Shaping a nanobody against a BON domain protein

The target is a BON domain-containing protein from Planctomycetia, and its sequence here may be just one domain.

Target sequence: MNHDSNQFDTTHSLDESSNSSNCCLATIARQRLHSSGYALLKLVQCEQKNGVIVIRGTVSSYFLKQIAQEQLRSIQGMTHIVNELVVQKEL

Starting binder, a nanobody (VHH): QVQLQESGGGLVQAGGSLRLSCAVSGITISNYDMYWYRQAPGKQRELVAIIVSSGDTDYADSAKGRFTISRDNTKNTVYLQMDNLKPEDTAVYYCNAHVGPAQYWGQGTQVTVSS

Computed backbone of the complex, before any changes:
Amino acid sequence: MNHDSNQFDTTHSLDESSNSSNCCLATIARQRLHSSGYALLKLVQCEQKNGVIVIRGTVSSYFLKQIAQEQLRSIQGMTHIVNELVVQKEL
Amino acid sequence: QVQLQESGGGLVQAGGSLRLSCAVSGITISNYDMYWYRQAPGKQRELVAIIVSSGDTDYADSAKGRFTISRDNTKNTVYLQMDNLKPEDTAVYYCNAHVGPAQYWGQGTQVTVSS
């Protein structure tokens, strides 16, 4: 019954340096967005607070807004993503 | 408490059409962003279509011009109309809702497009 949840499984791994790991979440997130192949995602601001990754900036479609979030799935030490990207279709 | 149930999948010949439905309970769909994803065997799940709370829509490039996401707020149901189907559209299709930090998924419905 573990996989009856409405969320895909997120695997927690051991993190002996929680403060250090939390300080690095934004860097990992930015690196994944840069490697995504989408130019606008390279401009996205990534912040972290208490294991939460917050992404902000402007993208050209709702599809790209969701793609940004998908790039950040399963980052070790992250509890969830707050997606504050704004969609401006005239970009 | 939030439940999503997909239906409408099946076997169809290339060039055909299917309409998928996602019946939702536990939330009012017009307050949230609703998504269709698909996953073909041996491939990663991919986003297909989005309808946001305001009613605006967006699509993956592979779906544009052929697929239409819509909703009926009185039935609390999200739809995916799929036209001009191709064998590469063969996948399990999942409905998905974002409710704050949580995501809810249906069990999926199989779409098989024969050549």
């Amino acid at each position: 019954m573990n996989h009856d949840s409405n969320q895909f499984d997120t695997t927690h791994s051991l993190d002996e340096s929680s403060n250090s790991s939390n300080c690095c979440l934004a860097t990992i997130a930015r690196q994944r967005l840069h490697s995504s192949g989408y130019a606008l995602l390279k401009l996205v601001q990534c912040e972290q607070k208490n294991g939460v990754i917050v992404i902000r900036g402007t993208v050209s479609s709702y599809f790209l807004k969701q793609i940004a979030q998908e790039q950040l799935r399963s980052i070790q030490g992250m509890t969830h993503i707050v997606n504050e990207l704004v969609v401006q279709k005239e970009l | 408490q939030v439940q999503l149930q997909e239906s409408g999948g099946g076997l169809v010949q290339a060039g055909g059409s299917l309409r998928l439905s996602c019946a939702v309970s536990g939330i009012t769909i017009s307050n949230y962003d609703m998504y269709w994803y698909r996953q073909a065997p041996g491939k990663q799940r991919e986003l297909v279509a989005i309808i946001v709370s305001s009613g605006d829509t967006d699509y993956a490039d592979s779906a544009k011009g052929r697929f239409t996401i819509s909703r009926d707020n009185t039935k609390n149901t999200v739809y995916l109309q799929m036209d001009n189907l191709k064998p590469e559209d063969t996948a399990v299709y999942y409905c998905n809702a974002h409710v704050g930090p949580a995501q809810y998924w249906g069990q999926g419905t199989q779409v098989t497009v024969s050549s």

The target's site comprises helical residues Y62, F63, Q66, I67, Q69 and E70, strand residues H80, I81 and V82, and loop residues S61, R73 and K89. Numbering runs sequentially along each chain, without an antibody scheme. All structures and outcomes here are computed, and none has been checked by experiment. Each candidate changes the binder and is compared with the template, the best design so far.

Q: In CDR2, D58 lies against target S61, Y62 and F63, hydrogen-bonds to Y62's backbone and forms a salt bridge with K89. Y59 grazes F63. Would D58E/Y59F bind better or worse?

A: Better, by prediction, and it becomes the template. The pose shifts: E58 keeps the salt bridge and adds a bond to F63's backbone, while F59 remains marginal. Binder D56 also pairs with K89, though it and T57 lose hydrogen bonds. Glutamate's reach may help, but neither change is tested alone.

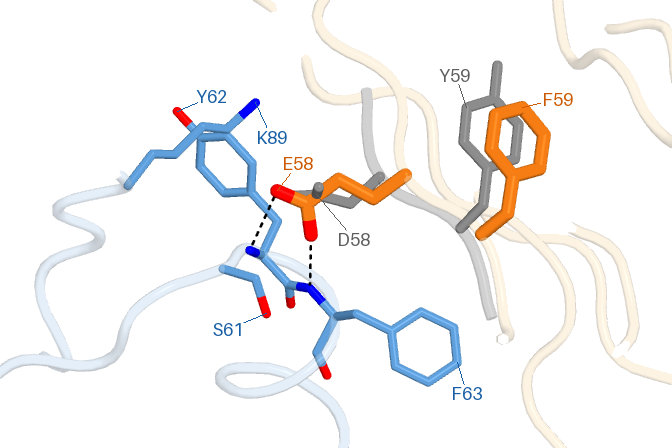
D58E/Y59F beside target S61, Y62, F63 and K89, with old side chains gray, new ones orange and target residues blue. Only one of the repeated predictions is pictured each time, with dashes for its possible hydrogen bonds; the text follows the consensus of the predictions, so the two can differ.

Q: P101, in CDR3, rests on target H80. Is P101Y a gain, a loss or a wash?

A: A predicted gain, carried forward. Y101 contacts V82 as well as H80, so the larger ring probably covers more of the strand.

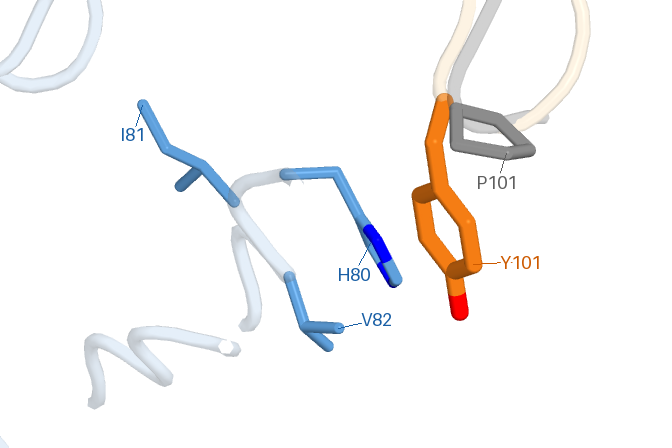
P101Y beside target H80, I81 and V82.

Q: Y35, in CDR1, packs against and hydrogen-bonds to target Q66, while V52, in CDR2, touches Y62. How does binding shift, if at all, with Y35R/V52L?

A: Predicted binding drops sharply. Both new residues keep those contacts, and E58 gains packing against F63, but D56 loses its salt bridge to K89. This hardly explains so large a fall.

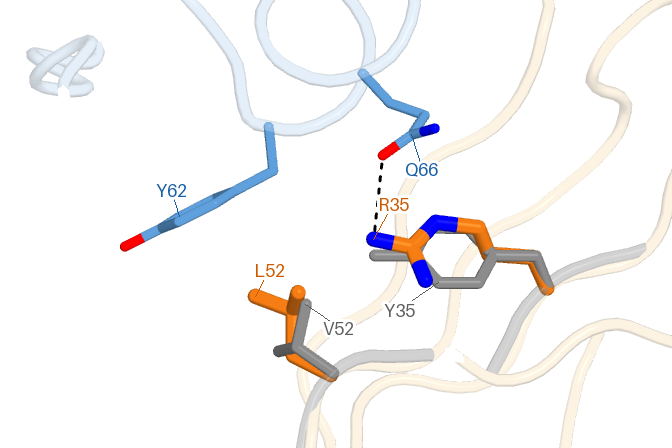
Y35R/V52L beside target Y62 and Q66, with the old binder laid onto the new pose.

Q: H98, in CDR3, hydrogen-bonds to target Q66, and Y101 covers H80 and V82. Would you expect H98Y/Y101P to destabilise the complex?

A: Yes, the modelled complex is less stable. Y98 bonds to I81's backbone instead of Q66, and proline gives up V82. Either loss could matter.

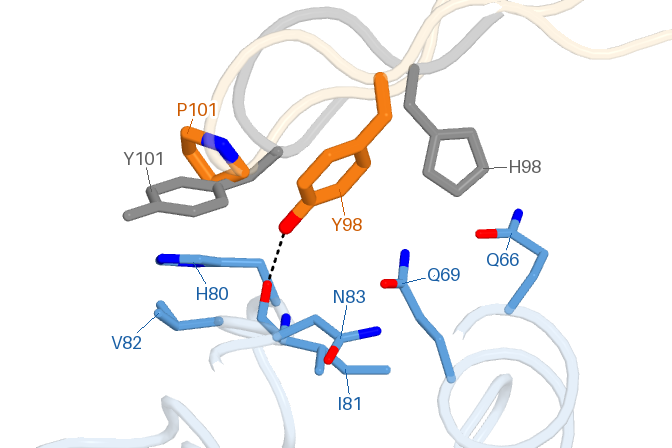
H98Y/Y101P beside target Q66, Q69, H80, I81, V82 and N83.

Q: Y35 still packs against and bonds to target Q66. What's the verdict on Y35E?

A: Unfavourable, with weaker predicted binding. E35 touches Q66 without the hydrogen bond, and its charge may be poorly accommodated beside this neutral residue.

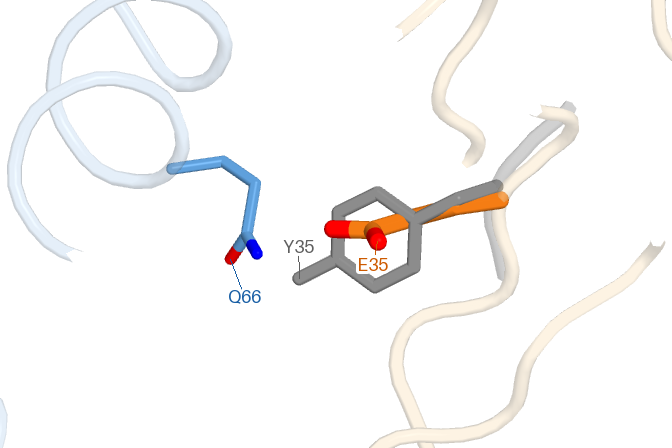
Y35E beside target Q66.

Q: With Y35 on target Q66 and Y101 on H80 and V82, would Y35Q/Y101L bind better or worse?

A: Far worse, in the prediction. Q35 only brushes Q66, and D56 loses K89. L101 still reaches both strand residues, but the pairing leaves its own effect unclear.

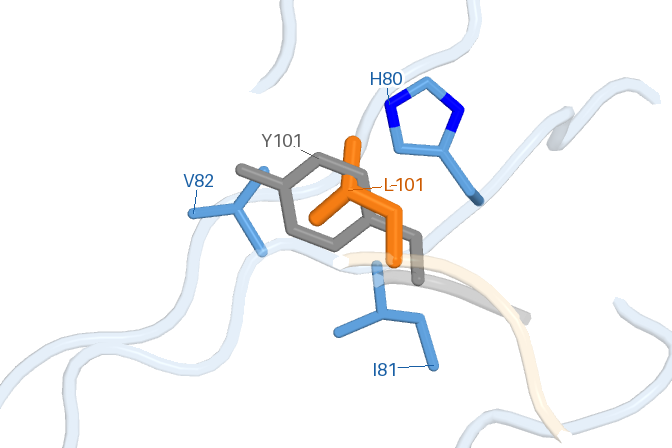
Y101L beside target H80, I81 and V82.

Q: I50, in CDR2, packs against target Y62 and F63, and Q103, in CDR3, skims Q69. Gain, loss or wash for I50W/Q103S?

A: A large predicted loss, with no reliable binding arrangement. Tryptophan may be too bulky beside the target's rings, though Q103S could contribute.

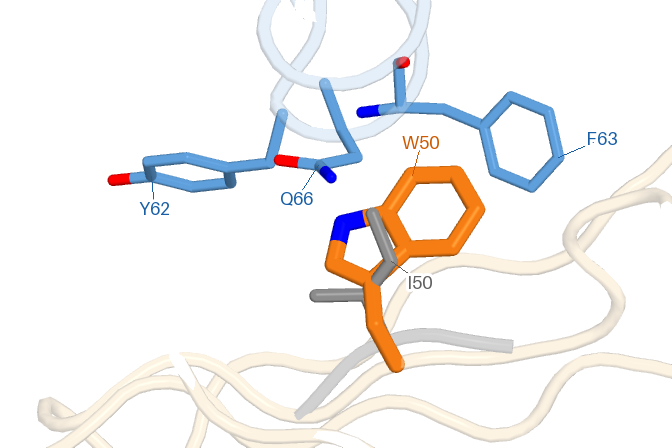
I50W beside target Y62, F63 and Q66, with the variant laid onto the template's pose.

Q: Y35 bonds to target Q66, while E58 touches S61, bonds to the Y62 and F63 backbone and pairs with K89. How does binding shift with Y35N/E58V?

A: Predicted binding falls steeply, and the binder's placement becomes uncertain. Valine can make neither E58's hydrogen bonds nor its salt bridge, a plausible cause, though asparagine also shortens position 35.

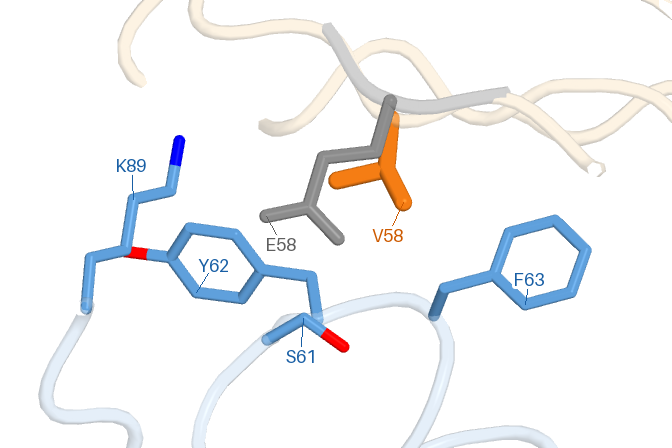
E58V beside target S61, Y62, F63 and K89, with the variant laid onto the template's pose.

Q: Y35 and H98 both hydrogen-bond to target Q66. Would you expect Y35Q/H98N to destabilise the complex?

A: No, the modelled complex is more stable, and this becomes the template. Q35 packs against Q66, and N98 bonds to both Q66 and Q69, although framework Y37 loses its bond to E70. Amides both donate and accept hydrogen bonds, which may suit these glutamines. Y35Q fared badly alongside Y101L, so its company evidently matters.

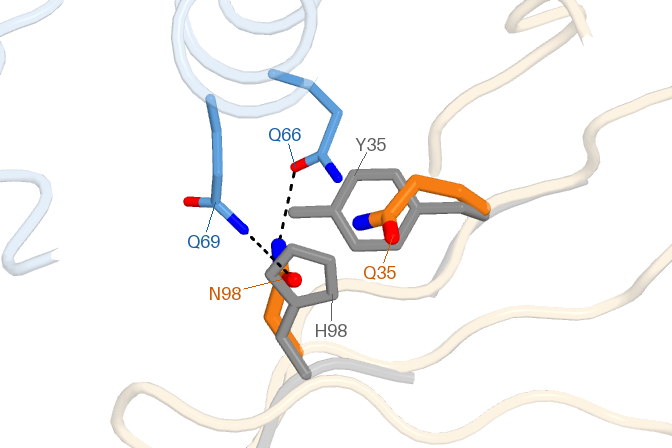
Y35Q/H98N beside target Q66 and Q69.

Q: F59 grazes target F63, and Y101 covers H80 and V82. What's the verdict on F59I/Y101G?

A: Unfavourable, with much weaker predicted binding. I59 stays marginal, while G101 scarcely meets H80 and I81. D56 gains a bond to Y62, but binder Q44, L47 and N98 lose contacts with R73, I67 and Q69 respectively. Removing the ring plausibly loosens the wider interface.

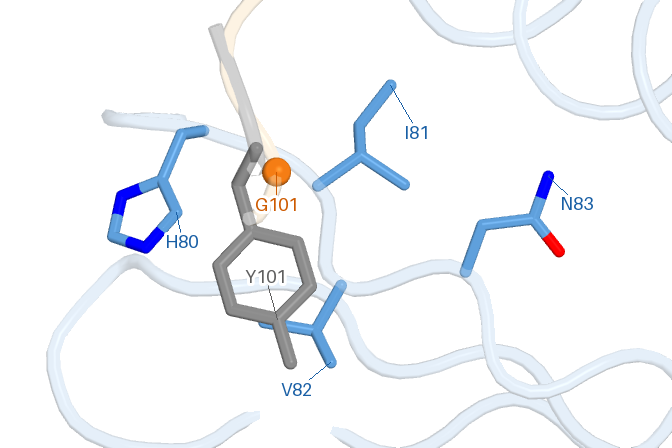
Y101G beside target H80, I81, V82 and N83.

Q: D56 and E58 both pair with target K89, and E58 also contacts S61, Y62 and F63. Would D56E/E58D bind better or worse?

A: Worse, as modelled. E56 trades K89 for Y62. D58 keeps its salt bridge but loses S61 and the bond to F63's backbone, and several contacts elsewhere disappear. The charges are unchanged, so side-chain length seems to matter.

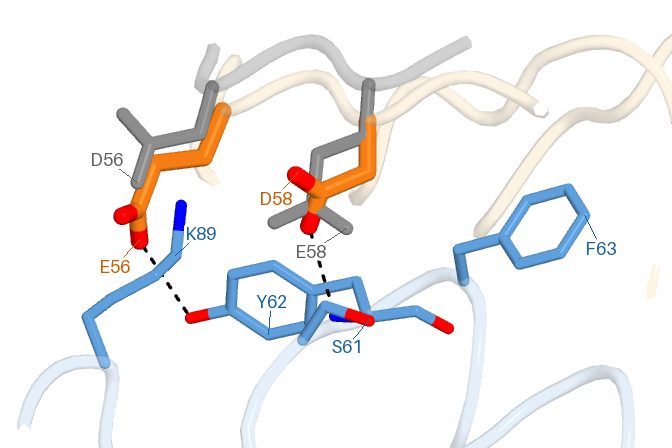
D56E/E58D beside target S61, Y62, F63 and K89.

Q: N98 hydrogen-bonds to target Q66 and Q69. Is N98E a gain, a loss or a wash?

A: A large predicted loss. E98 bonds only to Q69. Binder Q103 now touches R73, but Q35, Q44 and L47 lose contacts with Q66, R73 and I67 respectively. Glutamate is longer, charged and unable to donate a hydrogen bond, so it probably bridges the glutamines poorly.

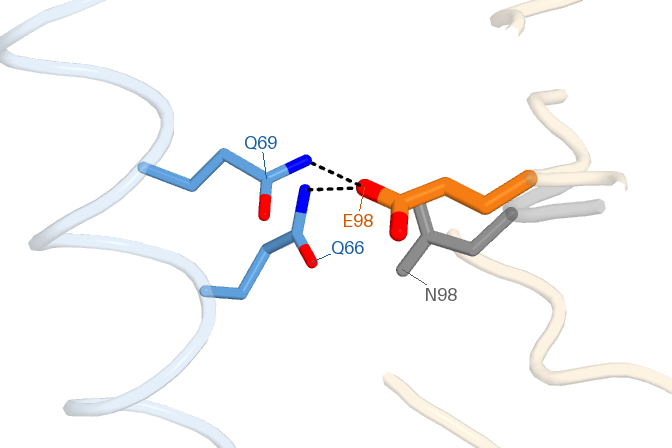
N98E beside target Q66 and Q69.

Q: I50 now packs against target Y62, F63 and Q66, while N96, in CDR3, just brushes Q66. How does binding shift with I50Y/N96T?

A: Downward, by prediction. Y50 keeps the same neighbours, and T96 makes no lasting contact. Binder Y37 and Q103 gain hydrogen bonds, but Q44, L47 and D56 lose R73, I67 and K89 respectively. The bigger ring may nudge the interface out of register.

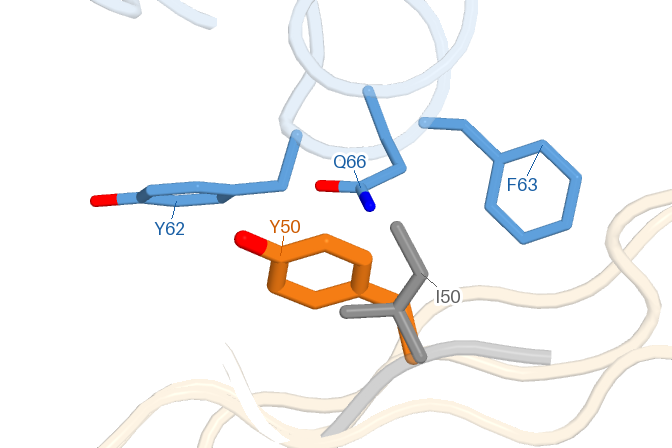
I50Y beside target Y62, F63 and Q66.

Q: Again I50 sits against target Y62, F63 and Q66, and N96 is at Q66's edge. Would you expect I50L/N96Q to destabilise the complex?

A: No, predicted stability rises, and this is the new template. L50 packs against Y62 and F63, and Q96 hydrogen-bonds to Q66. The longer amide probably closes a gap, though leucine's shape may also help.

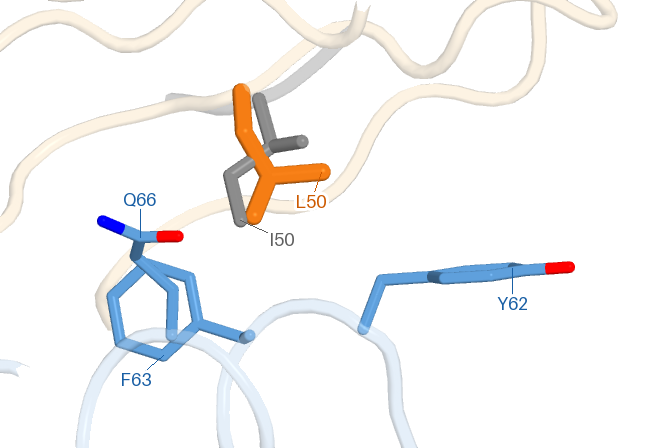
I50L beside target Y62, F63 and Q66.

Q: L50 rests on target Y62 and F63, and Y101 on H80 and V82. What's the verdict on L50R/Y101F?

A: Strongly unfavourable in the prediction, which finds no dependable pose. Burying a long, charged arginine against the rings seems a likelier problem than losing tyrosine's hydroxyl, but the two are not separated.

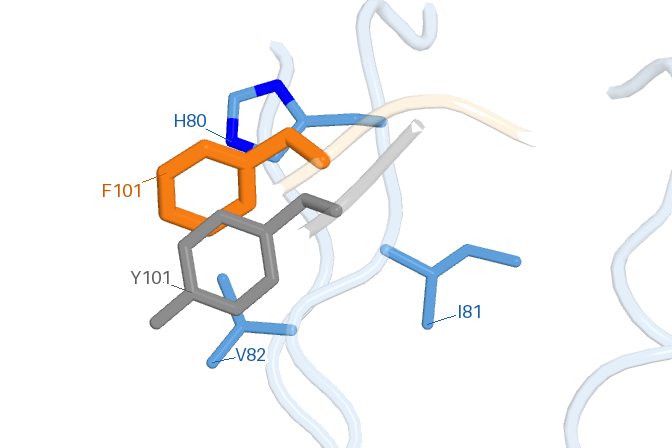
Y101F beside target H80, I81 and V82, with the variant laid onto the template's pose.

Q: L50 touches target Y62 and F63, and E58 spans S61, Y62, F63 and K89. Would L50I/E58D bind better or worse?

A: Far worse, as computed. I50 trades F63 for Q66, D58 again misses S61 and F63's backbone, and D56 leaves K89 for Y62. Such similar side chains suggest that exact shape and reach matter here.

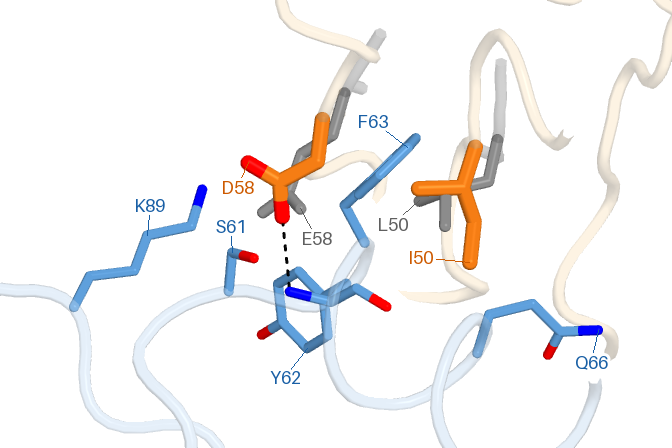
L50I/E58D beside target S61, Y62, F63, Q66 and K89.

The best design carries Y35Q/I50L/D58E/Y59F/N96Q/H98N/P101Y. It is predicted to bind far better than the start, with a confidently modelled interface.

Final sequence: QVQLQESGGGLVQAGGSLRLSCAVSGITISNYDMQWYRQAPGKQRELVALIVSSGDTEFADSAKGRFTISRDNTKNTVYLQMDNLKPEDTAVYYCQANVGYAQYWGQGTQVTVSS

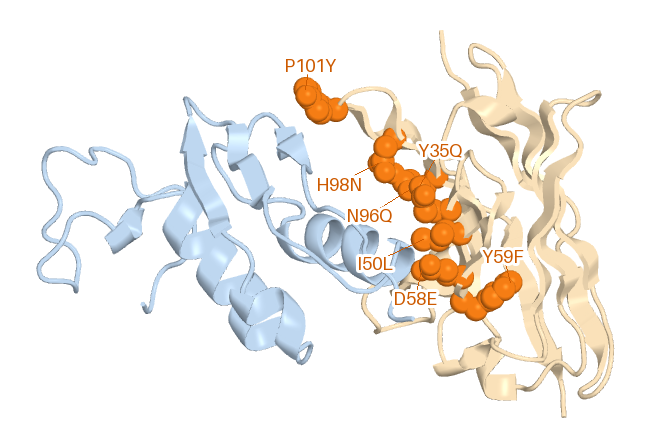
The whole final complex, with the target pale blue, the binder pale orange and side chains that differ from the start as orange spheres.

For this target, the predictions favor aliphatic side chains against Y62 and F63, supplied by binder L47, L50 and V52. They favor glutamate at binder position 58, reaching the helix backbone and sharing target K89 with D56. Around target Q66 and Q69, they favor the neutral amides of Q35, Q96 and N98 in combination, and over H80 and V82, tyrosine at 101. Framework Y37, Q44 and R45 complete the interface at target Q66, E70 and R73.

The predictions argue against acids at binder positions 35 and 98. Less certainly, since these changes came in pairs, they also disfavor aromatics or arginine at 50, shorter side chains at 58, and proline or glycine at 101.